Side-chain swaps in an antibody Fv against a bacterial acetyltransferase

The surface covered by this antibody runs across two helices and onto the neighboring strands of a bacterial ribosomal-protein-alanine N-acetyltransferase. The helical side is rich in lysines, while the strands and nearby loops offer exposed backbone and hydrophobic side chains. All structures and binding effects described here were computed, and none should be taken as an experimental result.

Target sequence: MGYKLDKDEIKNGYTTEAVKRGIDIIFNDFKLHRIEANIMPKNKPSLKVVEKLGFYNEGIAYKYLKINGKWEDHIHMVLLNDKV

Starting Fv: VH: EVQLQESGPSLVKPSQTLSLTCSVTGDSDTDGQASWIRKFPGNKLEYMGYITVLGDTYYHPSLKSRISITRDTSKNQYYLQLNSVTTEDTATYYCARDDPEYWGQGTSVTVSS VL: DIVLTQSPATLSVTPGDSVSLSCRASQSIGINVHWYQQKSHESPRLLIKYAKYLESGIPSRFSGSGSGTDFTLSINSVETEDFGMYFCQQNLGRHPTFGGGTKLEIK

Binder residues are marked HC (heavy chain) or LC (light chain), and unmarked residues belong to the target. Numbering runs sequentially along each chain, without an antibody scheme. In the starting model, the HC lay over K48, K52 and L53, and the LC reached from P41 and K44 across to N57 and I60. Each design was built on the best one so far, the parent sequence, and compared with it.

The first design combined HC Q33W with LC N32D, which left predicted affinity about the same. In CDR-H1, the tryptophan kept the glutamine's backbone hydrogen bond to K52 and lay against E51 and K52 instead of G54. In CDR-L1, the aspartate gave up the hydrogen bond to N57 and only grazed it. HC Y102 also lost its hydrogen bond to K48. Gains and losses may have cancelled, and neither swap was kept.

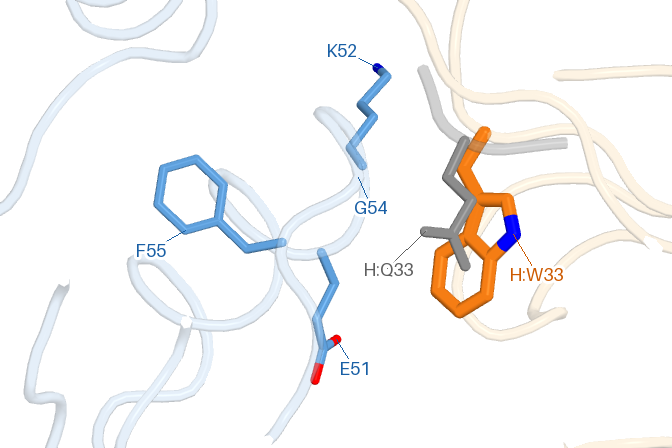
HC Q33W near E51, K52, G54 and F55, with the old side chain in gray, the new one in orange and target residues in blue. Here and below, any dashes link polar atoms that lie close in one sampled model; the description keeps to bonds found in a majority of the models.

With LC N32Y in place, predicted binding fell. The asparagine had hydrogen-bonded to N57, but the tyrosine version could not be placed reliably on the target. A large ring may not fit so close to the strand, though there were no dependable contacts to confirm that.

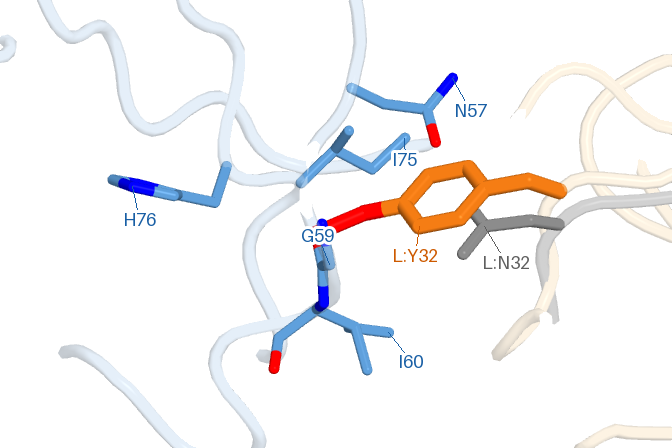
LC N32Y with N57, G59, I60 and I75.

HC D29I was predicted to be neutral for binding. This CDR-H1 aspartate had formed a salt bridge with K52, whereas the isoleucine made no lasting contact, and the bond from HC Y102 to K48 went too. Both interactions were apparently dispensable. The parent sequence stayed as it was.

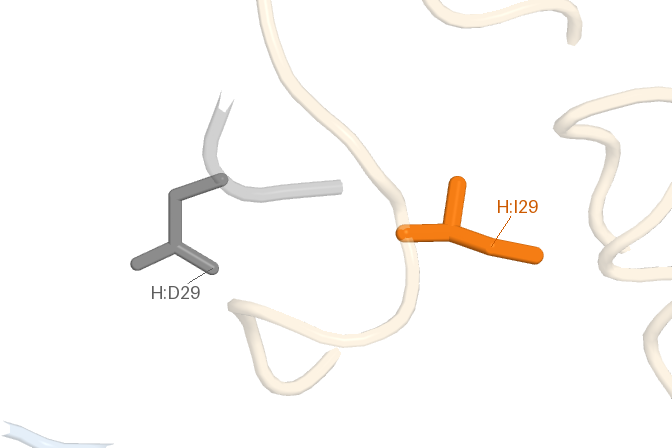
HC D29I, with the old binder laid onto the new pose and no target residue near enough to draw.

Modeling suggested that, upon HC Q33D, the binder gained affinity. The glutamine had touched G54 and bonded to K52 through the backbone; the aspartate rested against K52 and formed a salt bridge with it. CDR-H2 also engaged further, with HC T52 meeting L53, and HC V53 touching T16 and making a backbone hydrogen bond to K52. The HC D31 salt bridge to K20 and the HC Y102 bond to K48 were lost. A short acid here seemed well placed to hold the lysine, and this design became the parent sequence.

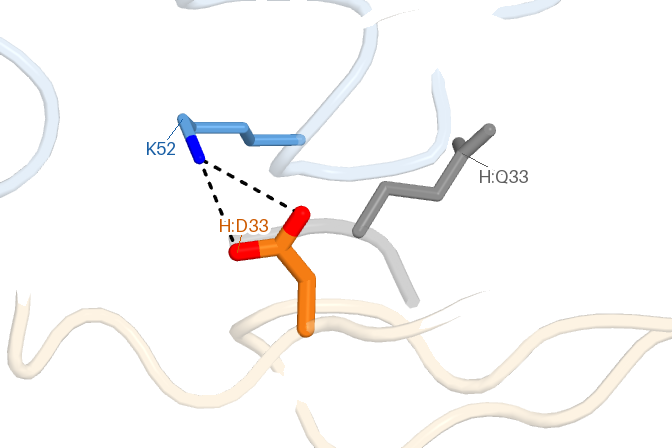
HC Q33D and K52, with the old binder laid onto the new pose.

The next design paired HC V53I with HC D56I, both in CDR-H2, and its predicted affinity dropped below that of the parent sequence. HC I53 kept the valine's contacts with K52 and L53, including the backbone bond, but lost T16. HC position 56 had no stable partner before or after. Elsewhere, HC L54 left I23 and LC R94 lost its hydrogen bond to the G54 backbone. The pair was discarded.

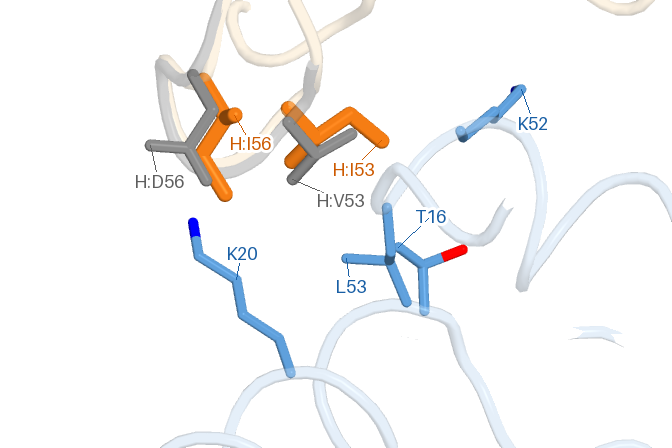
HC V53I and HC D56I, with T16, K20, K52 and L53.

On its own, HC V53I did not appreciably alter computed affinity and was not adopted. Again the isoleucine held K52 and L53 while the T16 contact and that of HC L54 with I23 disappeared. This pointed to HC D56I as the likely liability in the preceding pair, perhaps because it put a hydrophobic group where nothing buried it.

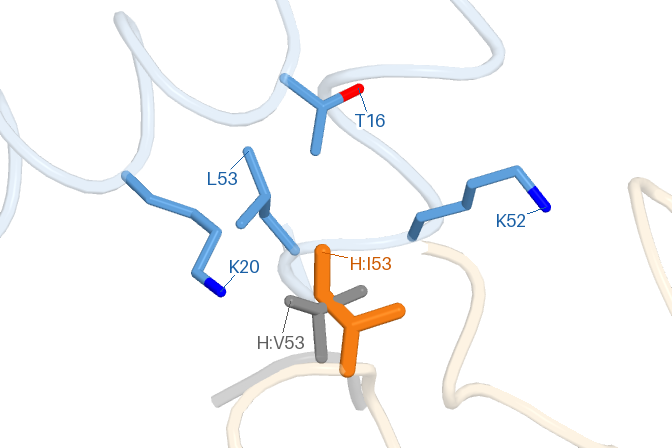
HC V53I with T16, K20, K52 and L53.

With HC R97W, predicted binding fell sharply. The arginine, at the base of CDR-H3, sat close to the like charge of K52, so removing it might have looked helpful. Yet the tryptophan design yielded no trustworthy pose. The arginine may support the loop's shape, or the indole may simply have been too bulky.

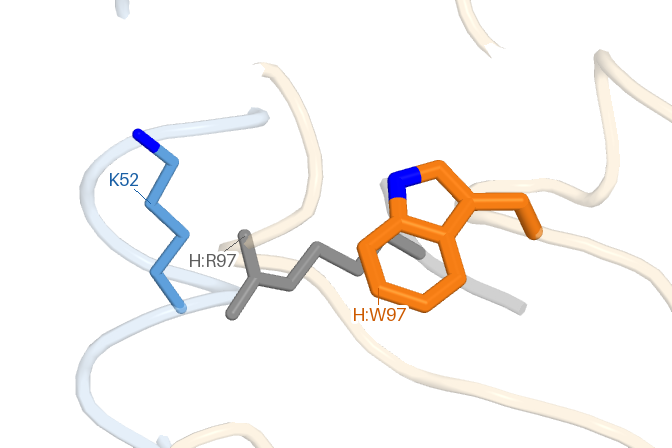
HC R97W beside K52.

LC Y53A together with LC N91G was predicted to be strongly unfavorable. The CDR-L2 tyrosine had lain against P41 and K42, and the CDR-L3 asparagine had made a backbone hydrogen bond to N57. The model could not settle on a pose afterward. Alanine removes a broad contact surface and glycine loosens a loop, so either swap could have been responsible.

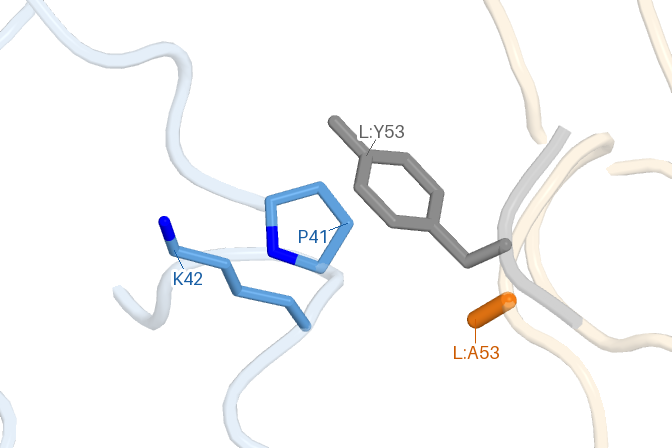
LC Y53A with P41 and K42.

Modeling suggested that HC Y50L cost the binder a great deal of affinity. This CDR-H2 tyrosine had only brushed E51 and G54, and the leucine version had no reliable placement. Such light contacts do not explain the loss; the ring may help organize the binder's own loops.

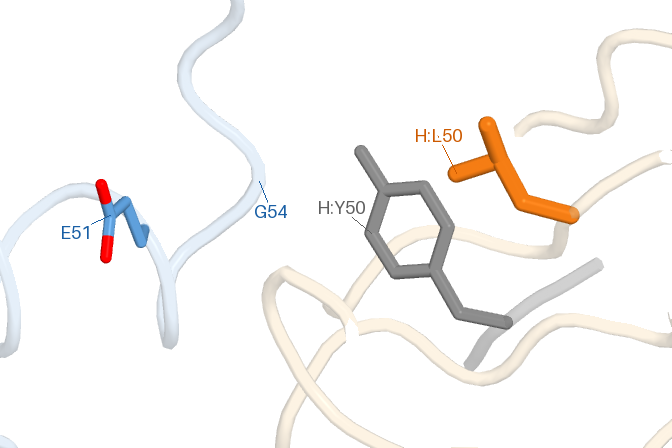
HC Y50L with E51 and G54.

HC V53I was then combined with HC D98I, and predicted affinity improved over the parent sequence. HC I53 retained K52, L53 and the backbone bond, and touched K20 in place of T16. In CDR-H3, HC D98 had contacted K48 and formed a salt bridge with K52; the isoleucine instead packed against K52. Lysine has a long aliphatic stem, and covering it may have been worth more than another charge pair when HC D33 already supplied one. Since HC V53I alone had been neutral, HC D98I probably mattered, although it was never tested by itself. Both swaps were carried forward.

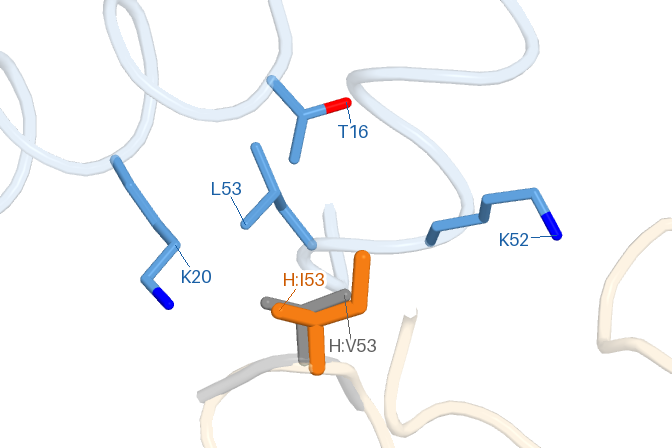
HC V53I among T16, K20, K52 and L53.

The LC N32S swap increased the binder's predicted affinity. Serine hydrogen-bonded to N57 just as asparagine had, so the contacts alone do not account for the gain. A smaller polar group may make that bond with less crowding, which would fit the poor showing of tyrosine and the tolerance of the similarly sized aspartate in place of asparagine. The serine joined the parent sequence.

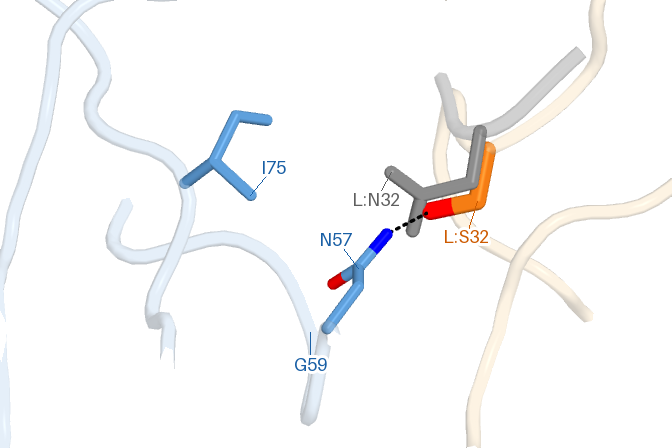
LC N32S with N57, G59 and I75.

With HC T52G in place, computed binding fell steeply. The threonine had rested on L53 and G54, at the end of the target helix, while glycine scarcely reached K52. HC D33 also lost its salt bridge to K52, and HC I98 left E51. The threonine probably both filled space and steadied CDR-H2, so its removal was felt in the neighboring loops.

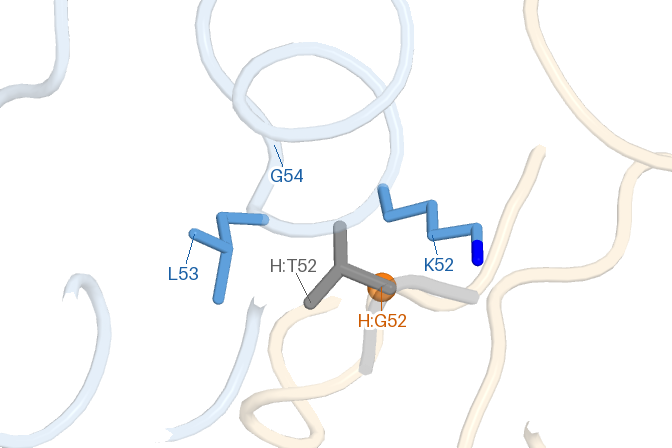
HC T52G with K52, L53 and G54.

LC S56E came out neutral for predicted binding and was not kept. The serine, in CDR-L2, only skimmed K44, and the glutamate did the same. A nearby opposite charge was not enough to produce a salt bridge.

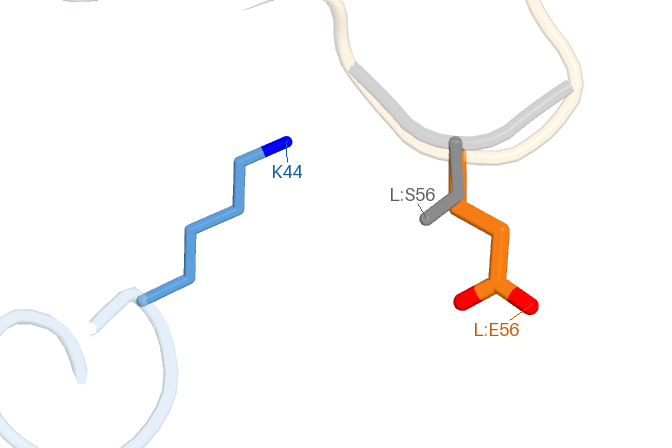
LC S56E near K44.

Upon LC I31F and LC Y53N, the modeled binder lost much of its affinity. LC I31, in CDR-L1, had packed against I60 and I75; phenylalanine kept I60 but traded I75 for P41 and D73. LC N53 replaced the tyrosine's contacts on P41 and K42 with a hydrogen bond to the P41 backbone and a contact with K44. LC Y50 came off P41, and HC D33 lost hold of K52, although HC D31 regained K20. The changes in both chains suggested a shifted Fv, but the blame could not be divided between the swaps.

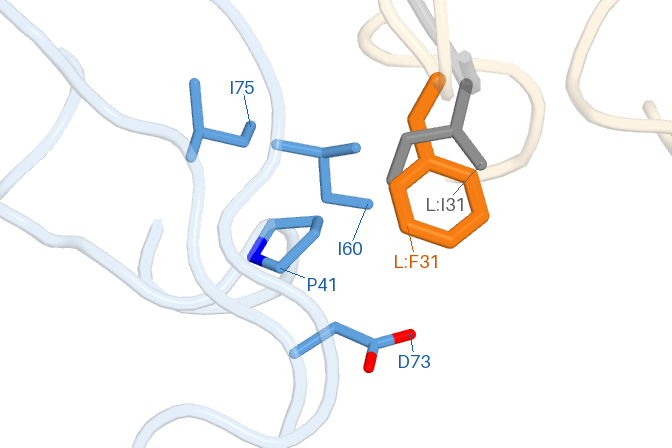
LC I31F with P41, I60, D73 and I75.

For LC S56R, predicted affinity remained about that of the parent sequence, which was retained. Arginine made only the same glancing contact with K44 as serine. With neither charge making a difference, this position seemed to lie at the rim of the interface.

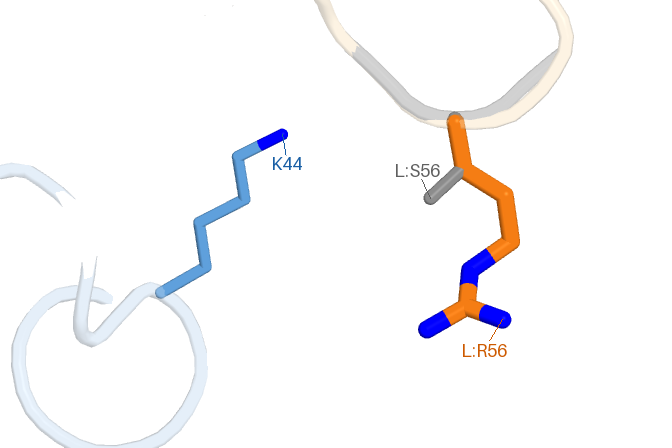
LC S56R near K44.

LC I31K decreased the binder's predicted affinity. The lysine kept I60, reached Y62 and formed a salt bridge with D73, but lost I75. The new charge pair apparently did not repay the loss of a branched hydrophobic group between two target isoleucines. Phenylalanine had also given up I75.

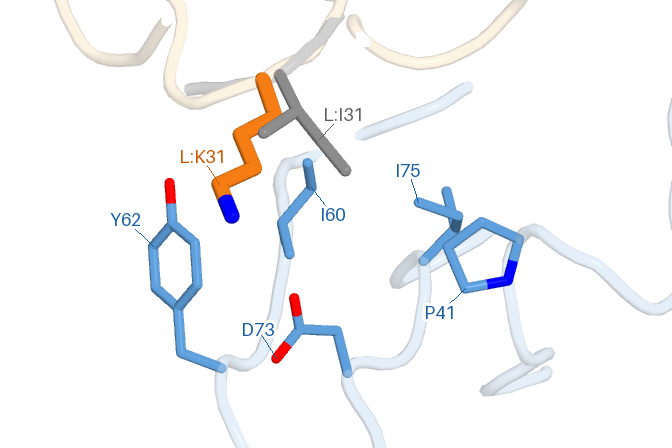
LC I31K with P41, I60, Y62, D73 and I75.

With HC D56S and HC D99N together, predicted binding fell markedly. The serine gained a hydrogen bond to D82 where the aspartate had had no stable partner, and HC position 99, in CDR-H3, moved its contact from K48 to E51. New contacts formed from HC D31 to K20, HC L54 to F27 and LC N91 to N57. However, the HC D33 salt bridge, the HC T52 contact with L53 and the HC I53 backbone bond to K52 all vanished. Loosening that central grip probably outweighed the additions, though neither swap was isolated.

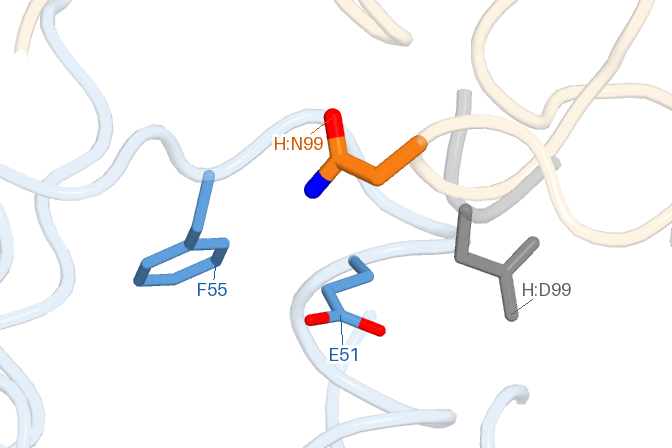
HC D99N with E51 and F55, the old binder laid onto the new pose.

HC D33N was unfavorable for predicted binding. Asparagine, nearly the same shape as aspartate, still lay against K52 but could not form the salt bridge. HC T52 and HC L54 both left L53, and HC I53 lost its backbone bond to K52. New salt bridges from HC D27 to K52 and HC D31 to K20, and a contact from HC D99 to E51, did not compensate. This supported the idea that the charge mattered at this particular position.

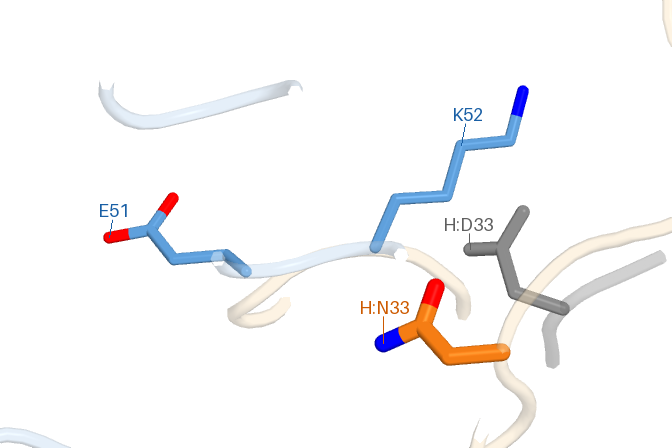
HC D33N with E51 and K52.

The best design overall carried HC Q33D, HC V53I, HC D98I and LC N32S. It was predicted to bind far better than the starting Fv, with moderate confidence in the modeled interface.

Final Fv: VH: EVQLQESGPSLVKPSQTLSLTCSVTGDSDTDGDASWIRKFPGNKLEYMGYITILGDTYYHPSLKSRISITRDTSKNQYYLQLNSVTTEDTATYYCARIDPEYWGQGTSVTVSS VL: DIVLTQSPATLSVTPGDSVSLSCRASQSIGISVHWYQQKSHESPRLLIKYAKYLESGIPSRFSGSGSGTDFTLSINSVETEDFGMYFCQQNLGRHPTFGGGTKLEIK

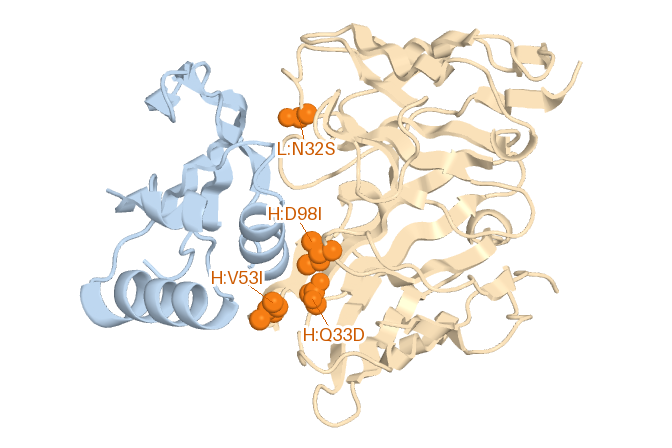
The final complex, with the target in pale blue, the binder in pale orange and side chains that differ from the start as orange spheres.

On the helical side of this target, the predictions favored a close grip around K52 and L53: an aspartate at HC 33 for the lysine's charge, aliphatic residues at HC 53 and probably HC 98 along its stem, and threonine at HC 52 against the helix end. On the strand side, they favored a small hydrogen-bonding residue at LC 32 for N57 and isoleucine at LC 31 for I60 and I75. The best model also had LC Y50 and LC Y53 covering P41, CDR-L3 bonding to N57 through its backbone, and salt bridges from HC E101 to K48, LC K49 to E51 and LC E55 to K44, though these were not tested individually.

The predictions argued against a large ring at LC 32, glycine at HC 52, neutralizing HC D33, and the replacements tried for HC Y50 and HC R97, however unhelpful their target contacts looked. Swaps at LC Y53, HC D56 and HC D99 appeared only in pairs that fared worse, so they call for caution. Charge at HC 29 or LC 56 made little difference, and extra salt bridges were not predicted to make up for disturbed packing at K52, L53 or I75.